# A nanobody against a DUF3846 domain-containing protein

The target is the DUF3846 domain-containing protein from *Mucilaginibacter* sp. JRF.

Target sequence: MHLPKVITGILIDSTKKEINVIQVENTLRAICPLLDCKKIIELKLDGNTLCLDEQGLLDQSLDKKHFRFFEIQFKGNGLVLGKIKNGEFTNVSKSVAWVSERVTFL

Starting nanobody, numbered straight along the chain: QVQLQESGGGLVQPGGSLRLSCAASGDISLYLYNGWYRQSPGKQRELVATIISFRGLSHVYSVKGRFTISRENAKNAWYLQMNSLKPEDTGVYYCHARDRNFQHSWGQGTQVTVSS

Computed backbone of the complex, before any changes:
């Protein structure tokens, strides 16, 4: 039995209004709860990946807190991971400071 | 608010192709999300394809391999190329956009009919 690898990411927590480095198992089962969602959407982000609740991208009626990143509003939490290699996420290459400078909690 | 207008629909035989266009009244480089939905008679509107392209963020998705979405910022337009059309593809096709502030815009729809 193989255990999933743990990777480093940056969690944008819109409820707590915090941005933190986290360790997470590299599985959808571990990632989805961080985003409070059933399905994620993965946006390419300059050598990294922004993971979001898929519903939080499009559902105007979704009752979740917002954040703005690169002047775009998103509902719920965001998770910045590294770029995808061989079908798997990798460790984030951006710093908390880099992410924090580009996020506004709403 | 941006106004959206679809074009390129019509009657086509099975196996044929259509290219739908969505023209926007404003600068689409300000939109995060551009998409196509369709609604067949007696069914709910469903996602067909999406393209996300804004400030280095990107994503492309299409529900069928024979459908391809593309975006042309210089023309304030995005497209749906539909190949190998089947009667099941018959329906009204809507273009859709979401800007960076959660404002959605929808076109009025264009009819696609695949029939011999």
């Amino acid at each position: 039995m193989h255990l999933p690898k743990v990777i480093t990411g940056i969690l944008i927590d819109s409820t707590k209004k915090e941005i933190n480095v986290i360790q997470v198992e590299n599985t959808l089962r571990a990632i989805c709860p961080l985003l409070d969602c059933k399905k994620i959407i993965e946006l390419k982000l300059d050598g990294n990946t922004l993971c979001l609740d898929e519903q939080g991208l499009l559902d105007q009626s979704l009752d979740k807190k917002h954040f703005r990143f690169f002047e775009i509003q998103f509902k719920g939490n965001g998770l910045v991971l590294g770029k995808i290699k061989n079908g798997e996420f990798t460790n984030v290459s951006k710093s908390v400071a880099w992410v924090s400078e580009r996020v506004t909690f709403l | 608010q941006v106004q959206l207008q679809e074009s390129g629909g019509g009657l086509v035989q099975p196996g044929g192709s259509l290219r739908l266009s969505c023209a926007a009244s404003g600068d689409i480089s300000l939109y995060l999300y551009n998409g196509w939905y369709r609604q067949s008679p007696g069914k709910q509107r469903e996602l067909v394809a999406t393209i996300i392209s804004f400030r280095g963020l990107s994503h492309v998705y299409s529900v069928k391999g024979r459908f391809t979405i593309s975006r042309e910022n210089a023309k304030n337009a995005w497209y749906l190329q539909m190949n190998s059309l089947k009667p099941e593809d018959t329906g009204v096709y809507y273009c859709h956009a979401r800007d960076r502030n959660f404002q959605h815009s929808w076109g009025q729809g264009t009819q696609v009919t695949v029939s011999s």

The structures and every effect on binding described here were computed by a prediction model; none was measured in a laboratory.

## CDR3 against L58 and Q60

The first variant carried H104N. In the starting design, the side chain of H104, late in CDR3, hydrogen-bonded to the backbone of the target's L58 and packed against L58 and Q60. According to the prediction, H104N makes the binder worse at holding the target. The model settled on no trustworthy placement for the variant, so its contacts can't be read. Asparagine is also polar, but it lacks the imidazole ring, and that may be what L58 and Q60 missed.

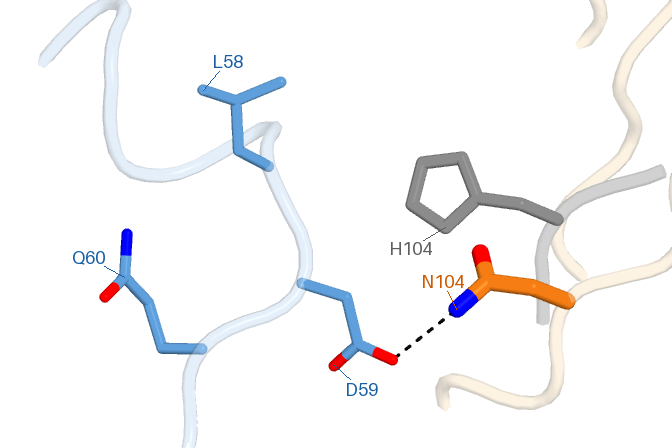
Close-up of H104N, with the old side chain in gray, the new one in orange and the target's L58, D59 and Q60 in blue. The close-ups each come from a single predicted structure, whose polar contacts are dashed; the text follows the consensus of the predictions, so the two can differ.

## I52 and F54 in CDR2

The next variant joined two CDR2 substitutions, I52W and F54I. I52 had only light contact with the target's I41, L43 and L57, while F54 lay against I72. As a result of I52W and F54I together, predicted affinity decreases, and by a large margin. Again no reliable pose came out. Tryptophan is much bulkier than isoleucine, and F54I gives up an aromatic ring; either could be to blame, and the pair doesn't say which.

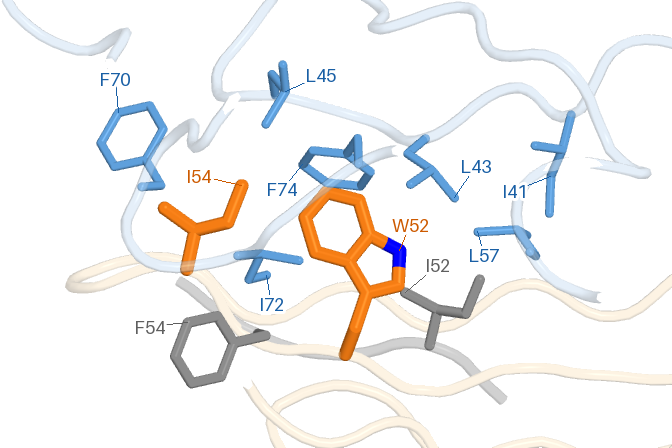
Close-up of I52W and F54I near the target's I41, L43, L45, L57, F70, I72 and F74.

The same two positions then received gentler replacements, I52V and F54L, again in the starting design and so in place of the same contacts. The affinity of this variant probably sinks below that of the best design so far, in the model's estimate. There was no dependable pose here either. Both variants swapped the ring of F54 for an aliphatic side chain, so losing aromatic surface is a plausible shared cause, though not an isolated one.

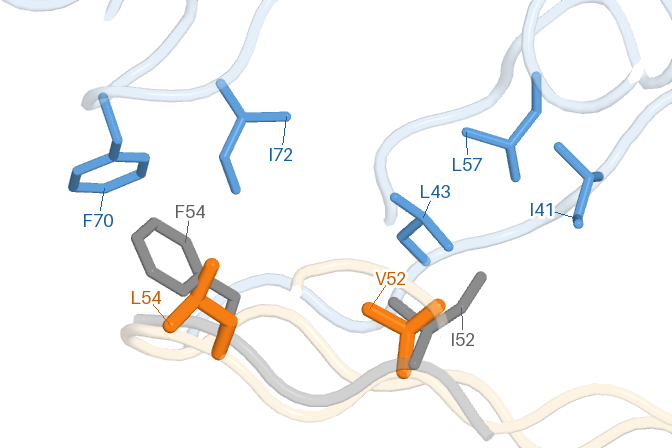
Close-up of I52V and F54L near the target's I41, L43, L57, F70 and I72.

## CDR1 over the target's leucines, and the CDR3 tip

L32V and Y33I came together in CDR1. L32 had packed on the target's I72 and Y33 on L58. As a variant of the best design so far, L32V with Y33I is predicted to be a stronger binder of the target, and both substitutions were carried forward. V32 kept its place on I72, while I33 reached both L57 and L58. F102 lost a hydrogen bond from its backbone to Q60. An aliphatic side chain probably suits the two leucines, but the pair was never split.

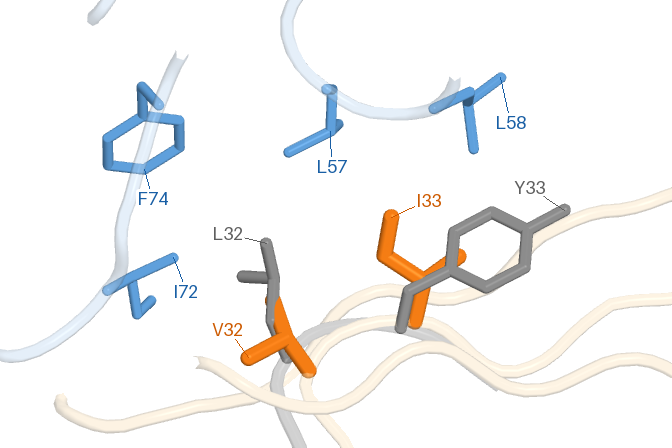
Close-up of L32V and Y33I near the target's L57, L58, I72 and F74.

On that new background, N101A and F102L were tried in CDR3. N101 made slight contact with the target's R68 and Q73; F102 packed against L57, Q60, Q73, F74 and K75. Against the best design so far, the two are predicted to leave the binder essentially unchanged. L102 packed on H66, Q73 and K75, A101 only grazed Q73, and R98 lost its side-chain hydrogen bond to the backbone of L57. Leucine is still hydrophobic, which may have limited the cost, but the contacts don't fully explain the tie.

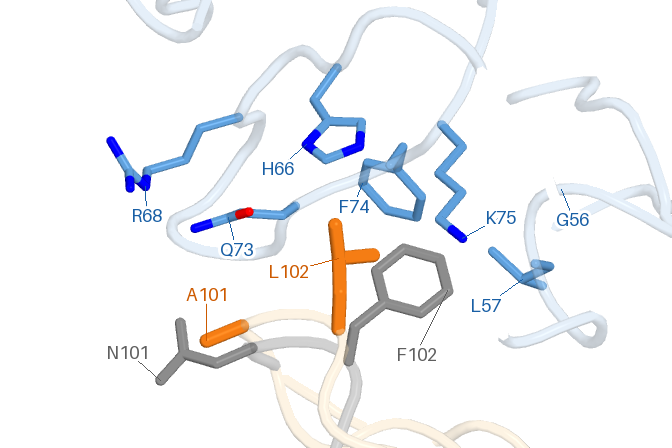
Close-up of N101A and F102L near the target's G56, L57, H66, R68, Q73, F74 and K75.

## R100 opposite E71 and I72

V32D and R100S changed CDR1 and CDR3 at once. V32 packed on I72. R100 packed on E71 and I72, formed a salt bridge with E71 and paired backbone to backbone with Q73. The predicted affinity of this variant, set against the best design so far, comes out behind. The whole pose shifted: D32 merely grazed I72 and Q73, S100 kept only a backbone hydrogen bond to Q73, and I33 left both leucines. The pair put a negative charge beside a hydrophobic residue and removed the positive one facing E71, and either change could hurt.

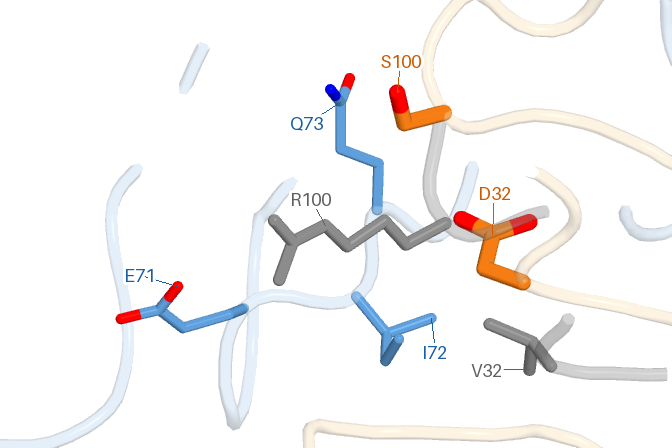
Close-up of V32D and R100S near the target's E71, I72 and Q73.

R100Y tested the arginine position alone, replacing the same salt bridge, packing and backbone pairing. According to the prediction, R100Y makes the binder worse at holding the target. No trustworthy pose was returned. Tyrosine has size and an aromatic ring but no positive charge to offer E71, which is the likeliest loss.

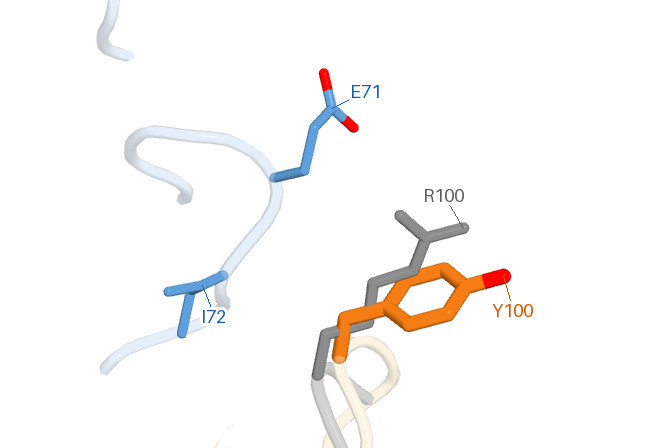
Close-up of R100Y near the target's E71 and I72.

## I52, F102 and G56 around the interface

I52V now stood on its own, in place of an isoleucine that only brushed the target's I41, L43 and L57. As a result of I52V, predicted affinity holds. V52 kept just a light touch on L43. Valine is only slightly smaller, and there was little contact to lose.

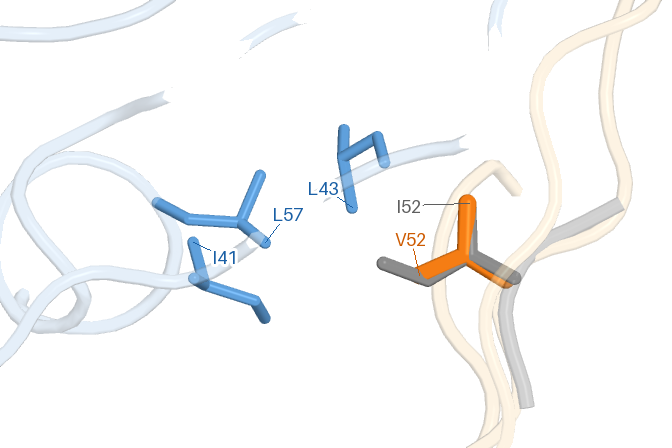
Close-up of I52V near the target's I41, L43 and L57.

F102W enlarged the aromatic side chain that packed on the target's L57, Q60, Q73, F74 and K75. The F102W variant's affinity probably sinks below that of the best design so far, by the model's reckoning. W102 still packed on L57, Q60, Q73 and K75, added G56, and made a backbone hydrogen bond to Q60, but it lost F74. That contact list doesn't account for the drop; tryptophan's extra bulk may simply fit less well.

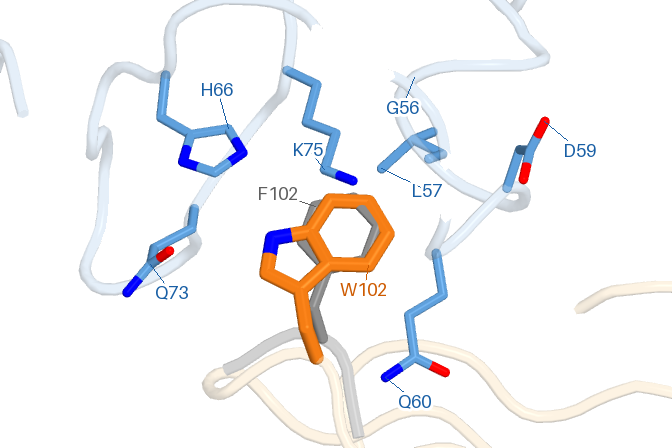
Close-up of F102W near the target's G56, L57, D59, Q60, H66, Q73 and K75.

G56E gave a side chain to a CDR2 glycine that lightly touched the target's K44, L45 and D46. As a variant of the best design so far, G56E is predicted to be an equally effective binder. E56 packed on D46 and F70. The contacts don't show why this bought nothing, though an acid beside D46 is an unlikely source of help.

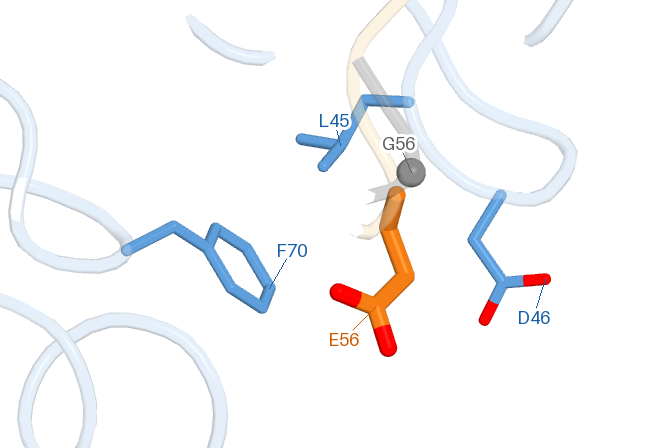
Close-up of G56E near the target's L45, D46 and F70.

I52V returned, this time with R100I, which removed the arginine's salt bridge to E71 along with its packing and backbone pairing. Against the best design so far, the pair is predicted to leave a poorer binder. V52 packed on L43, but I100 only skimmed E71, I72 and Q73. Since I52V alone had been neutral on this same background, R100I probably carries the cost: isoleucine is hydrophobic, yet it can't answer E71's charge.

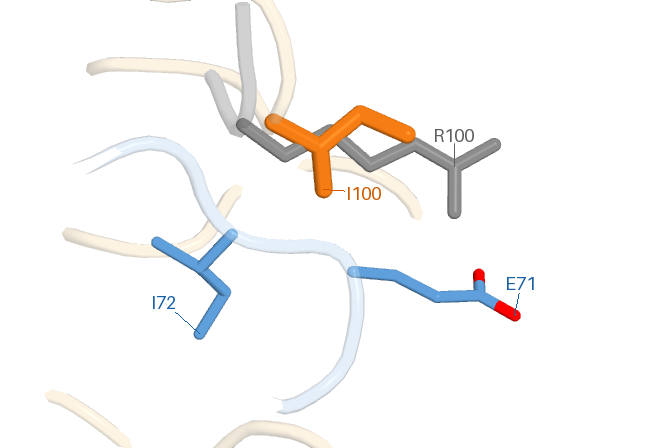
Close-up of R100I near the target's E71 and I72.

G56T put a small, uncharged side chain where the glycine had lightly touched K44, L45 and D46. The predicted affinity of the G56T variant, set against the best design so far, comes out even. T56 packed on D46, and the neighboring R55 gained contact with F70. With an acid and a small polar residue both level with glycine, the position seems tolerant.

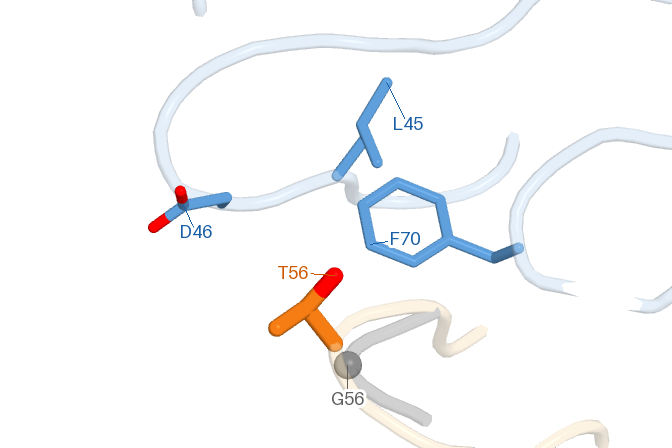
Close-up of G56T near the target's L45, D46 and F70.

## The CDR2 tip beside D46 and F70

S53I and R55Y were made together. S53 had no steady contact with the target, while R55 packed on E71 and formed a salt bridge with it. According to the prediction, S53I with R55Y makes the binder far better at holding the target, and both were carried forward. Y55 packed on L45, D46 and F70 and hydrogen-bonded to D46. I53 only brushed I72. Around them, F54 moved from I72 to L43 and L45, I52 gained I41, and the binder's L57 lost L43 and L45. Tyrosine offers an aromatic ring to F70 and a polar group to D46, so it looks the likelier contributor, but this pair doesn't prove it.

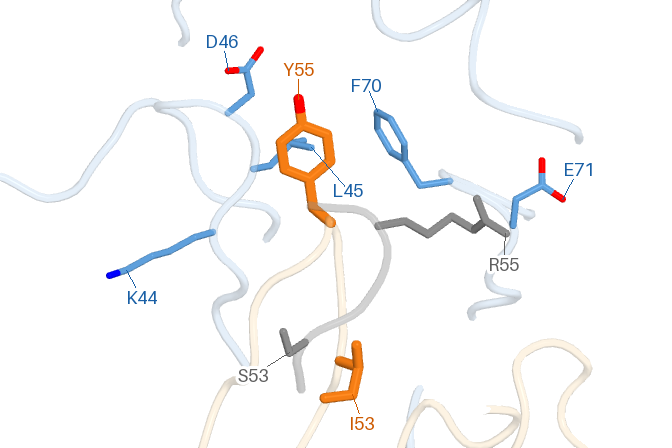
Close-up of S53I and R55Y near the target's K44, L45, D46, F70 and E71.

V32Y and R100G followed on the new background. V32 packed on I72; R100 packed on E71 and I72 and paired with Q73 through the backbone. As a result of V32Y and R100G, predicted affinity decreases. Y32 hydrogen-bonded to E71 and stayed on I72, while G100 retained only the backbone pairing. Nearby, I33 lost L58 and F54 exchanged L43 for E71. Glycine has no side chain to cover E71 and I72, a loss Y32 apparently didn't repay, though the two effects remain entangled.

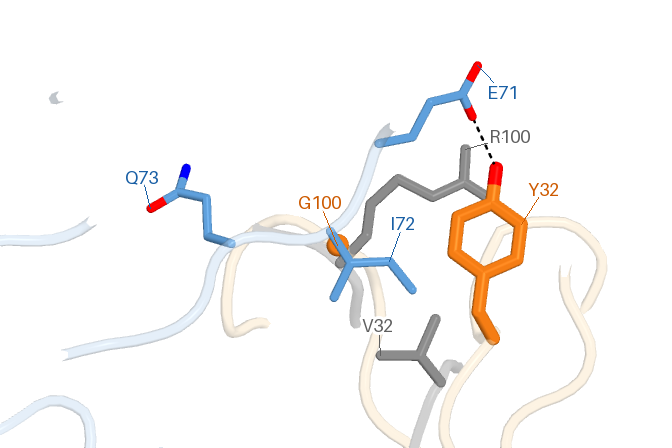
Close-up of V32Y and R100G near the target's E71, I72 and Q73.

## H59, F54 and F102

H59M and F102S came next. H59 packed on the target's L43, with a side-chain hydrogen bond to the backbone of K44; F102 packed on L57, Q73, F74 and K75. This variant's affinity probably sinks below that of the best design so far, the model suggests. The pose shifted. M59 spread over L43, K44, L45, L50 and F69, but S102 only grazed Q60 and Q73, and I33 left L57 and L58. Serine is too small and polar to replace phenylalanine's hydrophobic surface, which may outweigh the methionine's gains.

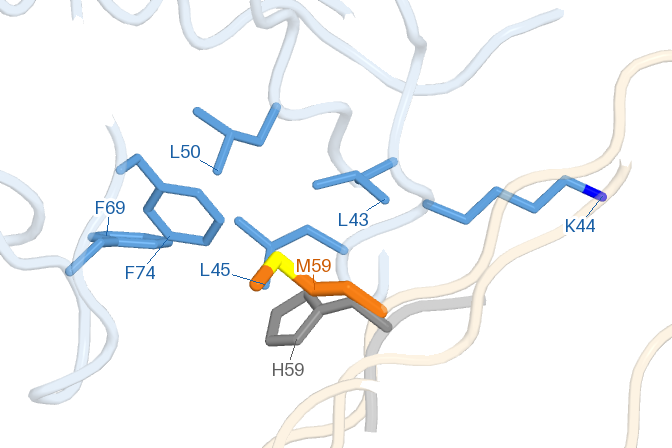
Close-up of H59M near the target's L43, K44, L45, L50, F69 and F74, with the old binder laid onto the new pose.

F54P and F102Y were then combined. F54 now packed on the target's L43, L45, L50, F70 and F74, and F102 on L57, Q73, F74 and K75. As a variant of the best design so far, this one is predicted to be an equally effective binder. Its pose shifted too. P54 had no steady contact, while Y102 hydrogen-bonded through its side chain to the backbones of G56 and K75 and packed on L57, L58, D59, Q60, Q73 and F74. Tyrosine keeps the ring and adds a polar group, so its gains may have offset the loss at F54.

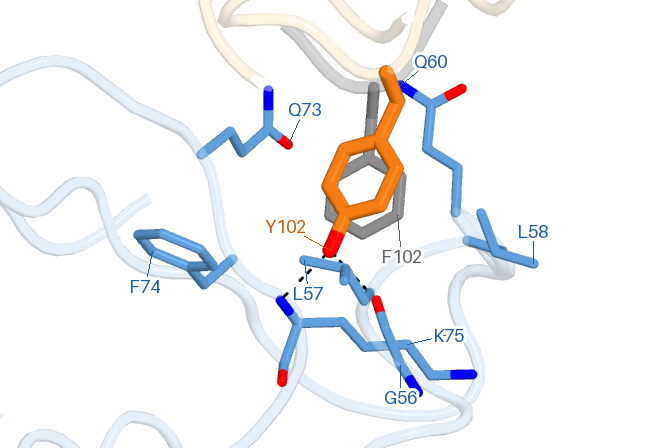
Close-up of F102Y near the target's G56, L57, L58, Q60, Q73, F74 and K75.

## T50 and Y55 in CDR2

T50I changed a CDR2 residue that had no steady contact with the target. Against the best design so far, T50I is predicted to leave a better binder, and it was carried forward. I50 packed on L58, F102 added G56, and I52 let go of I41. Trading a polar side chain for a hydrophobic one next to a leucine is the simplest explanation.

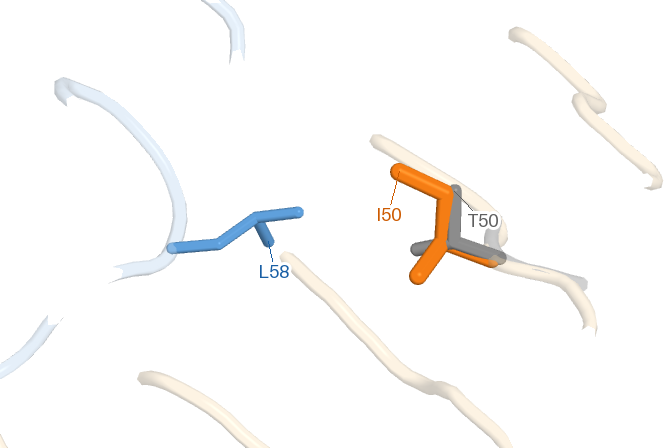
Close-up of T50I near the target's L58.

Y55G removed the tyrosine side chain that packed on L45, D46 and F70. The predicted affinity of the Y55G variant, set against the best design so far, comes out behind. G55 had no steady contact, and W106 lost its hydrogen bond to Q60. I52 picked up I41 and L57, and F102 picked up Q60, evidently without compensating. The missing aromatic side chain is the likely reason.

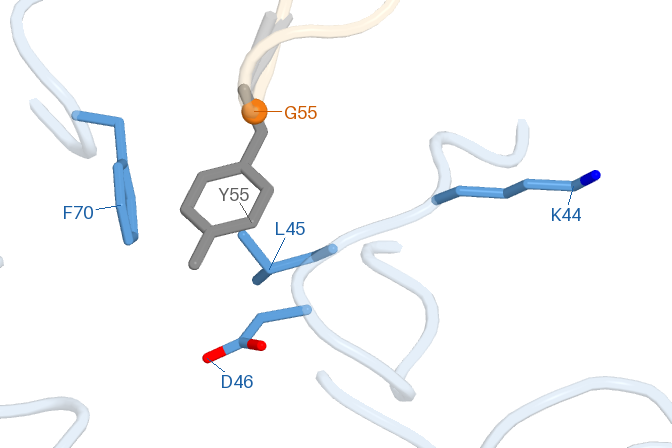
Close-up of Y55G near the target's K44, L45, D46 and F70.

The best design overall is therefore the T50I variant, which carries L32V, Y33I, T50I, S53I and R55Y. It is predicted to bind far better than the start.

Final sequence: QVQLQESGGGLVQPGGSLRLSCAASGDISLYVINGWYRQSPGKQRELVAIIIIFYGLSHVYSVKGRFTISRENAKNAWYLQMNSLKPEDTGVYYCHARDRNFQHSWGQGTQVTVSS

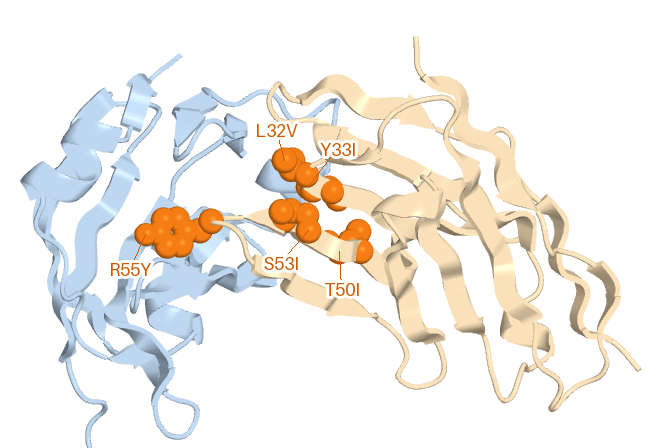
The whole final complex, with the target in pale blue, the binder in pale orange and the side chains that differ from the start as orange spheres.

## What this target wants from a binder

The predictions favor hydrophobic side chains over the target's leucines and I72. Isoleucine at 50, facing L58, has the clearest support because it was tested alone. Valine at 32 and isoleucine at 33 improved the design as a pair. At 32, aspartate and tyrosine appeared only in losing pairs, so the case against them is suggestive.

At 55, the predictions favor tyrosine beside L45, D46 and F70: it arrived with S53I in a large gain, and removing it alone cost affinity. The share due to I53 is unknown.

Arginine at 100 is the most consistent demand. Tyrosine alone was worse, as were serine, isoleucine and glycine in pairs, so a positively charged side chain facing E71 looks worth keeping. Histidine at 104 was preferred to asparagine.

At 102, phenylalanine is a sound choice. Tryptophan was worse alone and serine worse in a pair, while leucine and tyrosine broke even alongside other changes. F54 is less settled: isoleucine and leucine accompanied losses, but proline came out level when paired with F102Y. H59 makes useful-looking contacts, yet it was never tested alone.

Position 56 accepted glycine, glutamate or threonine equally, and 52 accepted valine; tryptophan at 52 appeared only in a pair that did much worse. What the predictions advise against is stripping the side chain from 55, giving up the arginine at 100, or adding bulk at 102.